# A nanobody against 4-carboxymuconolactone decarboxylase, mutant by mutant

Our target was 4-carboxymuconolactone decarboxylase from Actinomycetota. The site combined a helical surface with a neighbouring loop.

Target sequence: MTEPSDELRRRGLERMAEVYGFEFQDGAGDFWRYTTDHLFADIWNRPGLSTRDRRLMIIGLLAATGTIDVLGIQLPAAYKNGELDEDELREIVIFLSHYVGWPTGAKLNTLVEEVIGRGR

Starting nanobody: EVQLVESGGGLVQPGGSLTLSCAASGFTIIYNLMAWYRQAPGKKRELVAGIPAPGFINYDDSVKGRFTISRDNAKNSVYLQMNSLRAEDTAVYYCARGWNWNSIDDVDVWGQGTLVTVSS

Structure prediction before any mutation:
């Protein structure tokens, strides 16, 4: 059953804030509507995988595509939300470096160590 | 050593413009949530604008349409273009790096601040 568009938008923005650790201003256009009203309001709320599971999948995807700037949002959010601790973050670096290559792994390592250092 | 150094503040007439600059050292801004905050006399320090990643710029409602946050990754610097300035914009402006901007307690690096005075 489709909920009213205002309720879907509110739910999506709330979920985005939970996932990324900061509130988003509402936007316009079809890309934004599908992002808030569907991706976050529905898909990120499906019960089959935890937020942590989905986060790990996204971290792997971003590492593989070299989208390091978006990892700068995902890694601090995962750490601050208690999804991943410093030992787990370091394990992620080791594991993913073997799949995405050492140049990308080095960038990932730099980001992870920055996050850990900030948290101390 | 991680540092943020603001510049560009000063005295300006209502309706005028200023550009604030924030030079970062000891870390790379491209992978970090950067923001401008301000503190008016007798008020709490409040978020003005944040730039966590491409496509996720956030502005306080009172400055939306008048202020523009940007960054220059080559100079490792963040900027705040302030147009159509009003007396209520008078404040000390602070550059910040944070985990997020939902709470001031989530800022982990502050600059020293630069004073902007809007007065006839």
């Amino acid at each position: 059953m489709t909920e009213p568009s205002d309720e879907l938008r509110r739910r999506g923005l709330e979920r985005m804030a939970e996932v990324y650790g900061f509130e988003f201003q509402d936007g316009a256009g079809d890309f934004w509507r599908y992002t808030t009203d569907h991706l976050f309001a529905d898909i990120w709320n499906r019960p089959g995988l935890s937020t942590r599971d989905r986060r790990l999948m996204i971290i792997g995807l971003l590492a593989a595509t070299g989208t390091i700037d978006v990892l700068g949002i995902q890694l601090p959010a995962a750490y601050k939300n208690g999804e991943l601790d410093e030992d787990e973050l370091r394990e992620i670096v080791i594991f993913l470096s073997h799949y995405v290559g050492w140049p990308t792994g080095a960038k990932l390592n730099t980001l992870v160590e920055e996050v850990i250092g900030r948290g101390r | 050593e991680v540092q943020l150094v603001e510049s560009g503040g000063g005295l300006v007439q209502p309706g005028g413009s200023l550009t604030l600059s924030c030079a970062a050292s000891g870390f790379t801004i491209i992978y970090n949530l950067m923001a401008w905050y301000r503190q008016a006399p007798g008020k709490k320090r409040e978020l003005v604008a944040g730039i966590p990643a491409p496509g996720f710029i956030n502005y306080d409602d009172s400055v939306k349409g008048r202020f523009t946050i940007s960054r220059d990754n080559a100079k490792n610097s963040v900027y705040l273009q302030m147009n159509s300035l009003r007396a209520e914009d008078t404040a000390v402006y602070y550059c910040a790096r944070g985990w997020n901007w939902n709470s001031i307690d989530d800022v982990d690096v502050w600059g020293q601040g630069t004073l902007v005075t809007v007065s006839s």

Numbering runs sequentially along each chain, without an antibody scheme. The target's loop spanned Gly21 to Gln25, and its helices supplied residues such as Ile73, Glu114 and Arg118.

Nothing here was measured; every structure and outcome was predicted. Each mutant was compared with the working design, the best sequence up to that point.

## 1. Positions 54 and 100

We begin with leucine in place of Pro54 in CDR2 and serine in place of Asn100 in CDR3. The proline had only grazed target Asp69. The asparagine had rested on target Gly21 and Phe22, hydrogen-bonding to the glycine's backbone.

Predicted binding after these substitutions was much stronger, and this became the working design. Leu54 reached target Val70 and Ile73, while Ser100 kept only Phe22. Binder Ala53 also met target Gly72, and binder Trp101 gained a hydrogen bond to the target's Glu23 backbone. Better hydrophobic coverage may have helped, but neither substitution was tested alone.

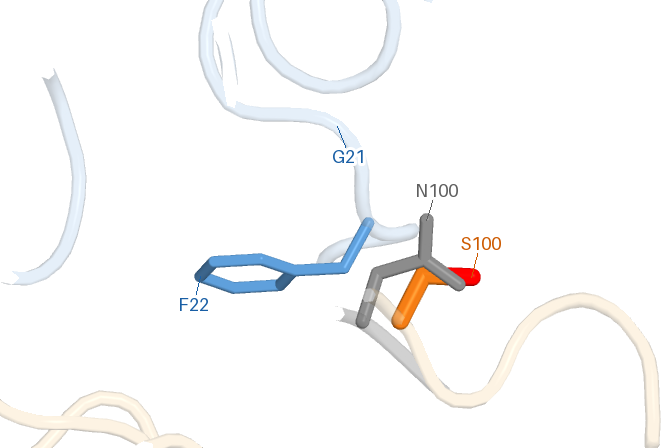
Serine in place of Asn100 beside target Gly21 and Phe22, with the old side chain gray, the new one orange and target residues blue. Here and below, any dashes link polar atoms that lie close in one sampled model; the description keeps to bonds found in a majority of the models.

## 2. Position 53

Next came threonine in place of Ala53, a CDR2 residue that lay against target Gly72.

So, this mutant versus the working design: they were predicted to bind about equally, and alanine stayed. Threonine kept that contact and hydrogen-bonded to the target's Asp69 backbone. Perhaps the bond only repaid the cost of stripping water from the hydroxyl.

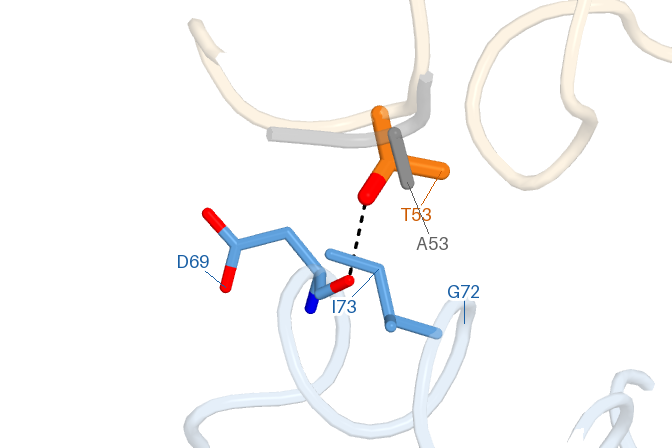
Threonine in place of Ala53, with target Asp69, Gly72 and Ile73.

## 3. Position 99

Now consider leucine in place of Trp99. This CDR3 tryptophan had nestled among target Pro76, Tyr79, Lys80, Val115, Arg118 and Gly119.

The mutant lost a great deal of predicted affinity, and no reliable bound arrangement emerged. Leucine, though hydrophobic, was probably too small to span the surface that the indole ring had covered.

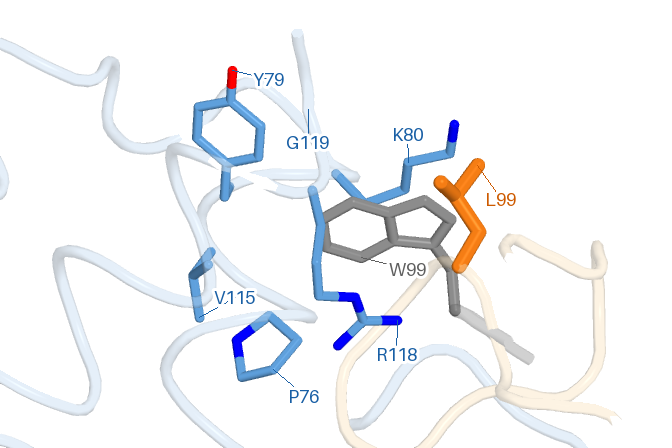
Leucine in place of Trp99, overlaid on the working design's pose, with target Pro76, Tyr79, Lys80, Val115, Arg118 and Gly119.

## 4. Position 32

In CDR1, leucine went in place of Asn32, which had hydrogen-bonded to target Glu114 and Arg118.

Modelled binding after this substitution was weaker. Leucine touched Arg118, but its side chain could make neither bond, which likely explained the decline. Binder Ala53 and Leu54 also lost touch with target Gly72 and Ile73, respectively.

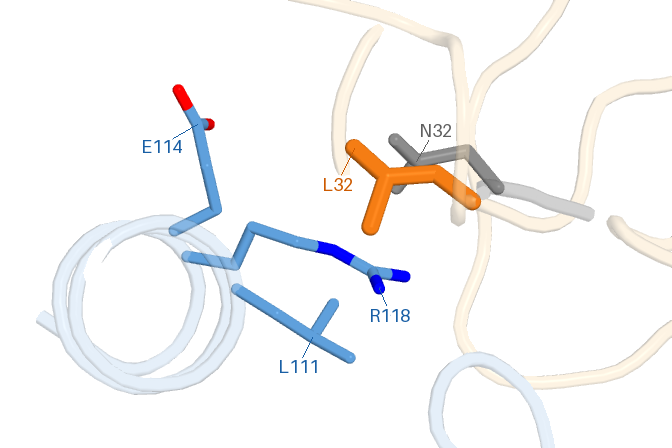
Leucine in place of Asn32, with target Leu111, Glu114 and Arg118.

## 5. Position 99

Here we had glutamine in place of Trp99, whose ring had bridged the target's helices around Pro76 and Val115.

Set against the working design, this mutant was computed to bind far more weakly, and its placement was uncertain. A flexible amide presumably could not stand in for a broad aromatic face.

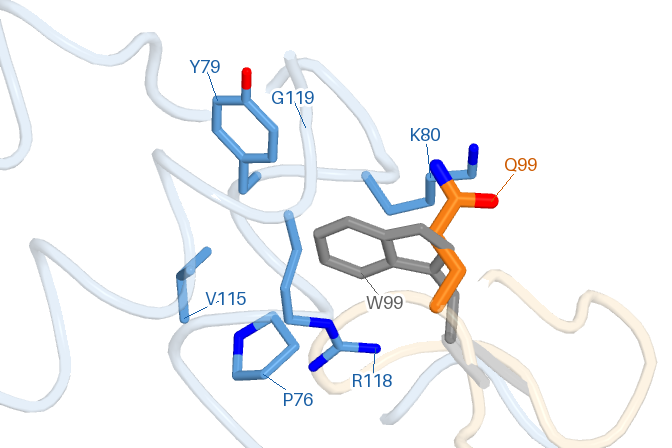
Glutamine in place of Trp99, overlaid on the working design's pose, with target residues including Pro76, Tyr79 and Val115.

## 6. Position 100

One residue along CDR3, methionine went in place of Ser100, which had touched target Phe22.

The methionine mutant lost much of its expected affinity, leaving no trustworthy complex to inspect. Since serine and asparagine had both been accommodated, methionine may have been too long or too nonpolar.

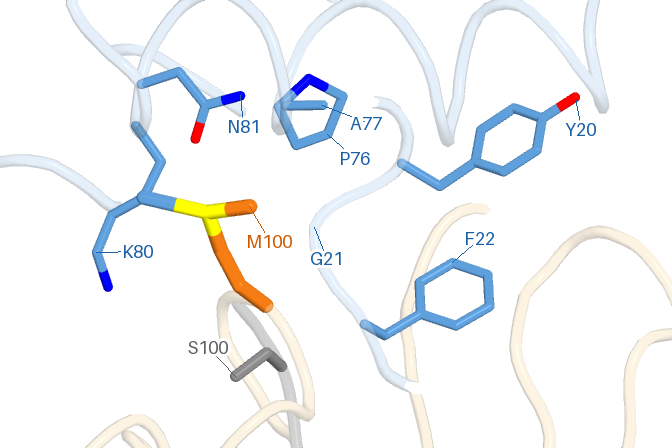
Methionine in place of Ser100, with target residues including Tyr20, Phe22, Pro76 and Lys80.

## 7. Positions 97 and 108

This mutant had tyrosine in place of Arg97 and threonine in place of Asp108, both in CDR3. The arginine had lain against target Arg118 despite their like charges, and the aspartate had formed a salt bridge with that same residue.

Predicted binding after the pair was much weaker, with no dependable pose. Losing the salt bridge was a plausible cost, but the two effects could not be separated.

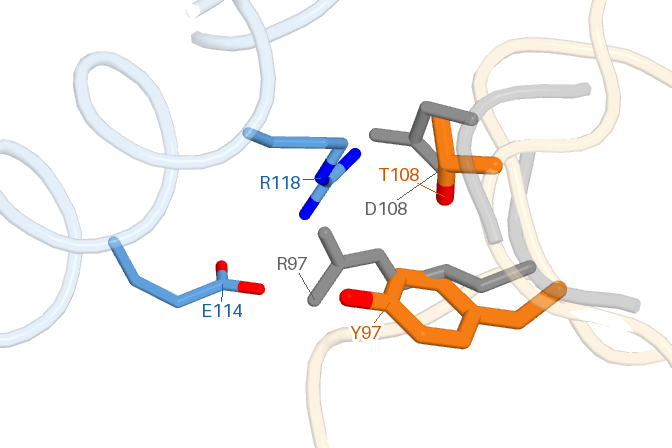
Tyrosine in place of Arg97 and threonine in place of Asp108, with target Glu114 and Arg118.

## 8. Position 97

What about tryptophan in place of Arg97 alone? That removed the positive charge beside target Arg118 and kept binder Asp108.

So, tryptophan versus the working design: the mutant was predicted to bind far more weakly, and it could not be positioned with confidence. Aromatic rings often stack well on arginine, but something particular to binder Arg97 apparently mattered more.

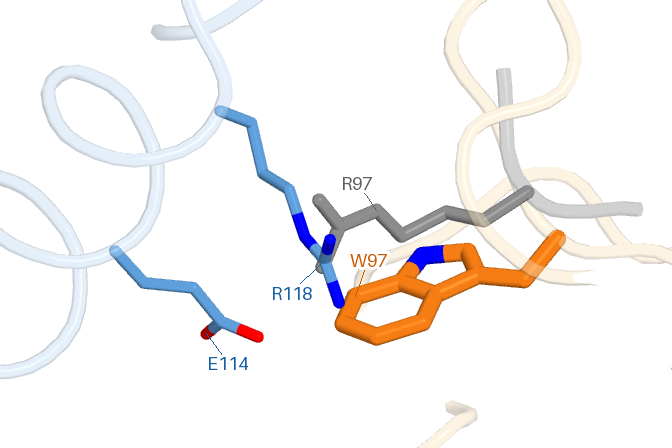
Tryptophan in place of Arg97, with target Glu114 and Arg118.

## 9. Position 101

Then came lysine in place of Trp101. This CDR3 residue had leaned on target Phe22 and hydrogen-bonded to the target's Glu23 backbone.

The lysine mutant suffered a large loss of computed affinity, and its contacts remained unresolved. A charged, flexible chain was probably a poor partner for the phenylalanine ring.

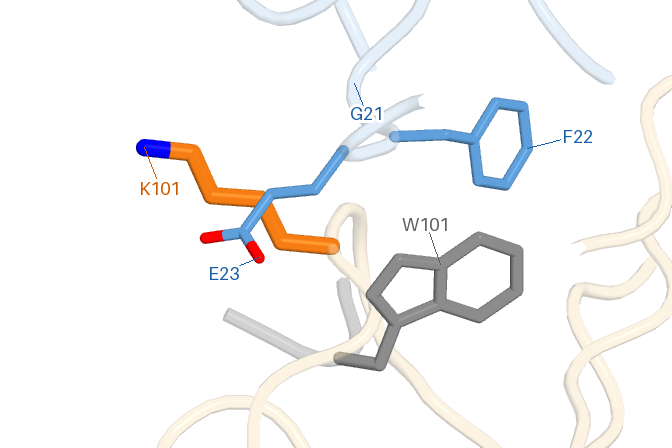
Lysine in place of Trp101, with target Gly21, Phe22 and Glu23.

## 10. Positions 31 and 32

Back in CDR1, we had phenylalanine in place of Tyr31 and serine in place of Asn32. The tyrosine had covered target Ile68, Asp69 and Leu111, while the asparagine had bonded to target Glu114 and Arg118.

Expected binding after these substitutions was far weaker, and no convincing complex appeared. Serine may have been too short to reach the asparagine's partners, or the tyrosine hydroxyl may have mattered.

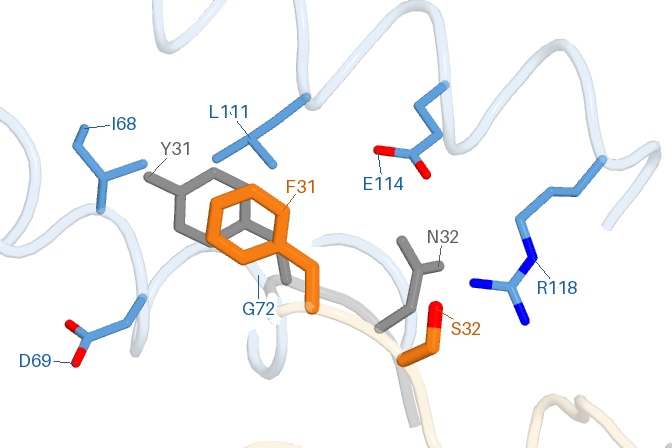
Phenylalanine in place of Tyr31 and serine in place of Asn32, with target residues including Ile68, Asp69, Glu114 and Arg118.

## 11. Positions 59 and 99

This mutant combined threonine in place of Tyr59 with glutamine in place of Trp99. The CDR2 tyrosine had hydrogen-bonded through its backbone to target Gln25, and the tryptophan had sat against the target's helices.

Compared with the working design, it was modelled as a much weaker binder without a settled pose. The glutamine alone had already caused a large drop, so we learned little about the threonine.

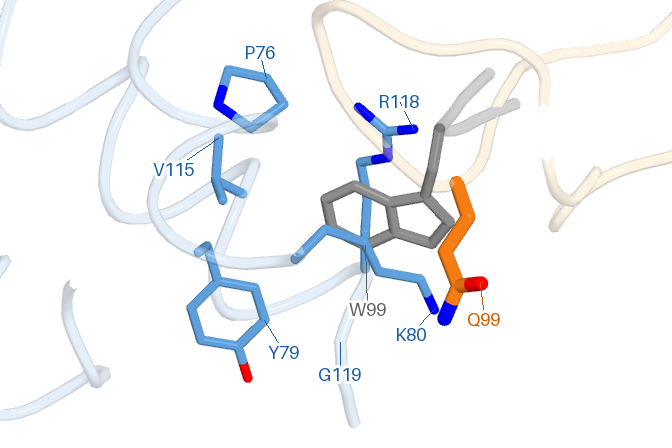
Glutamine in place of Trp99, overlaid on the working design's pose, with target residues including Tyr79, Lys80 and Arg118.

## 12. Position 97

Now take threonine in place of Arg97, putting a small, neutral residue where arginine had pressed against target Arg118.

This mutant lost predicted affinity heavily, and its bound geometry was unclear. With both small and bulky replacements faring poorly, arginine's reach or charge seemed important, although its contacts did not explain why.

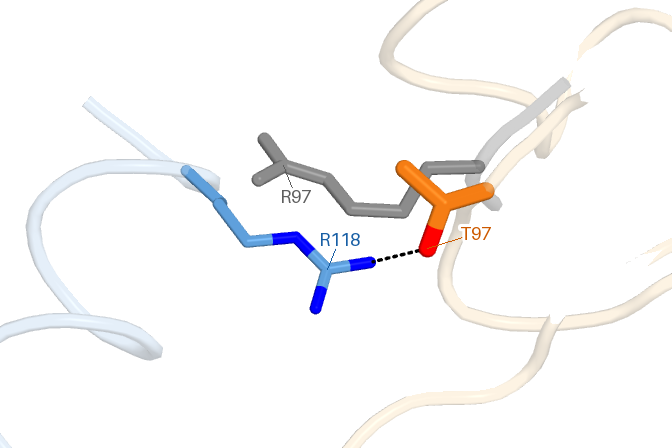
Threonine in place of Arg97, with target Arg118.

## 13. Positions 31 and 58

Here asparagine went in place of Tyr31, and leucine in place of Asn58. The tyrosine had contacted target Ile68, Asp69 and Leu111. Asn58, in CDR2, had touched and hydrogen-bonded to target Gln25.

Computed binding after the pair was much weaker, and the interface could not be reliably modelled. Removing an aromatic ring from a partly hydrophobic patch may have hurt, though either substitution could have been responsible.

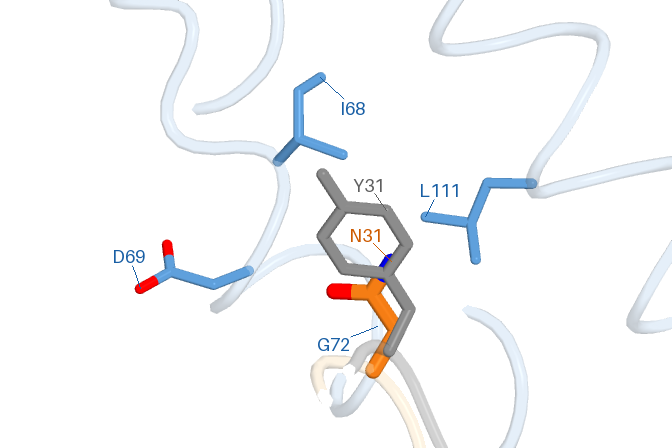
Asparagine in place of Tyr31, with target Ile68, Asp69, Gly72 and Leu111.

## 14. Position 58

Next was tyrosine in place of Asn58, exchanging the amide bonded to target Gln25 for an aromatic ring.

So, tyrosine versus the working design: the mutant was predicted to bind tighter, and it was carried forward. Tyr58 lay against Gln25 without the hydrogen bond. Its broad face may have offered packing worth more than that bond.

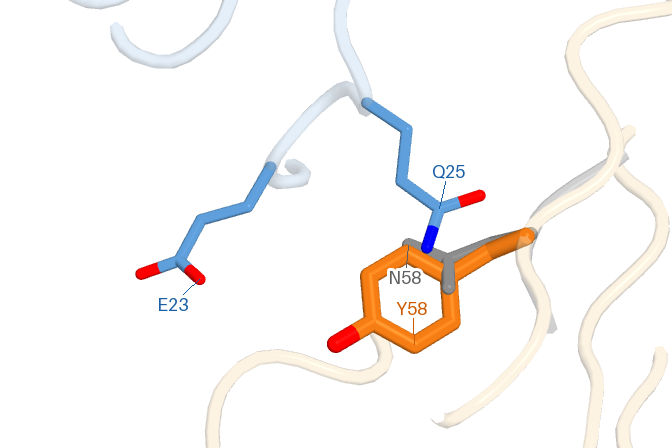
Tyrosine in place of Asn58, with target Glu23 and Gln25.

## 15. Positions 27 and 59

This mutant had tyrosine in place of Phe27 and phenylalanine in place of Tyr59. Phe27, in CDR1, had just brushed target Glu114, and Tyr59's backbone had bonded to target Gln25.

The mutant roughly kept its predicted affinity, so neither substitution was retained. Phe59 preserved the backbone bond, and Tyr27 settled against Glu114. Binder Arg97 gained a salt bridge to that glutamate and binder Leu54 met target Asp69, but binder Asn32 lost its bond to target Arg118. The gains and the loss may have cancelled.

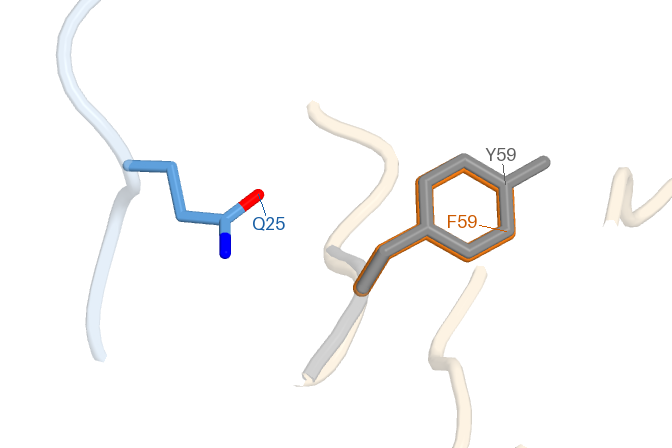
Phenylalanine in place of Tyr59, with target Gln25.

## 16. Position 52

In CDR2, valine went in place of Pro52, which had rested on target Phe22.

Predicted binding after this substitution was stronger, making this the working design. Valine touched both Phe22 and target Ile73, while binder Ala53 shifted from target Gly72 to Asp69 and Ile73. Binder Tyr31 and Phe56 lost contact with target Leu111 and Trp32, respectively. Bridging two hydrophobic residues with a branched side chain plausibly outweighed those losses.

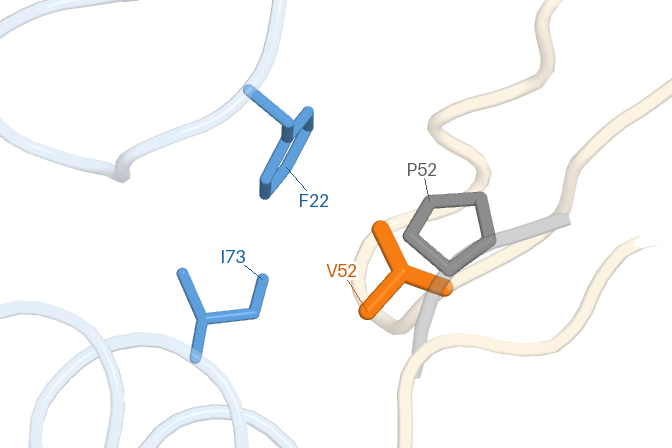
Valine in place of Pro52, with target Phe22 and Ile73.

## 17. Positions 99 and 102

Now consider leucine in place of Trp99 with lysine in place of Asn102, both in CDR3. The tryptophan had spanned the target's helices. The asparagine had touched target Phe22 and Glu23, bonding to the latter's backbone.

Against the working design, this mutant was expected to bind far more weakly. Leu99 reached only target Arg118, and Lys102 lay on target Gly21. Among other rearrangements, binder Asn32 and Trp101 lost their hydrogen bonds to target Glu114 and Glu23, respectively. The shrunken contact at position 99 probably contributed, while lysine's share remained unknown.

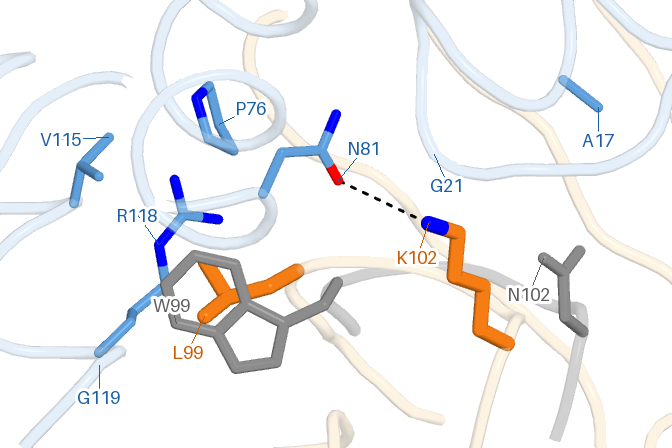
Leucine in place of Trp99 and lysine in place of Asn102, with target residues including Gly21, Pro76, Val115 and Arg118.

## What this target wants from a binder

The best design overall was mutant 16, with valine in place of Pro52, leucine in place of Pro54, tyrosine in place of Asn58 and serine in place of Asn100. Its predicted binding far exceeded the start's, and its interface was confidently modelled.

Final sequence: EVQLVESGGGLVQPGGSLTLSCAASGFTIIYNLMAWYRQAPGKKRELVAGIVALGFIYYDDSVKGRFTISRDNAKNSVYLQMNSLRAEDTAVYYCARGWSWNSIDDVDVWGQGTLVTVSS

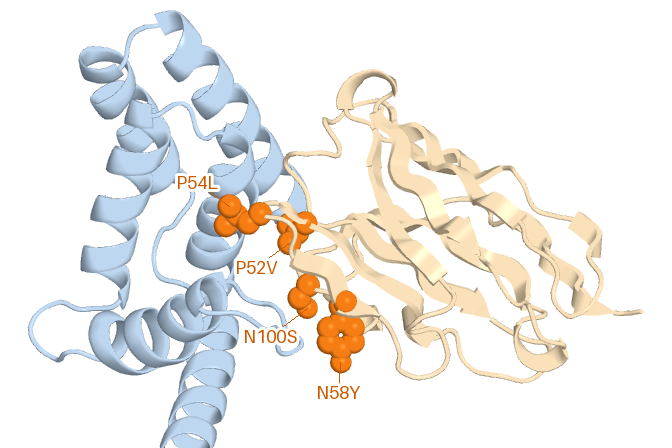
The whole final complex, with the target pale blue, the binder pale orange and side chains that differ from the start as orange spheres.

Against the target's helices, the predictions favored tryptophan at binder position 99. Around target Arg118, they favored a polar set: binder Asn32 for hydrogen bonds, Asp108 for a salt bridge, and Arg97 despite its like charge. Binder Tyr31 covered target Ile68 and Asp69, although it, like Asp108, was never changed alone.

Around target Phe22, Val70 and Ile73, they favored hydrophobic coverage, supplied by binder Leu33, Val52, Ala53, Leu54, Phe56 and Trp101, with a small residue at binder position 100. Beside target Gln25, they preferred tyrosine at binder position 58.

The predictions argued against shrinking binder Trp99, replacing Arg97, or putting leucine at 32, methionine at 100 or lysine at 101. Overall, they favored extending hydrophobic and aromatic packing from CDR2 while preserving CDR3's tryptophans and the polar partners of target Arg118.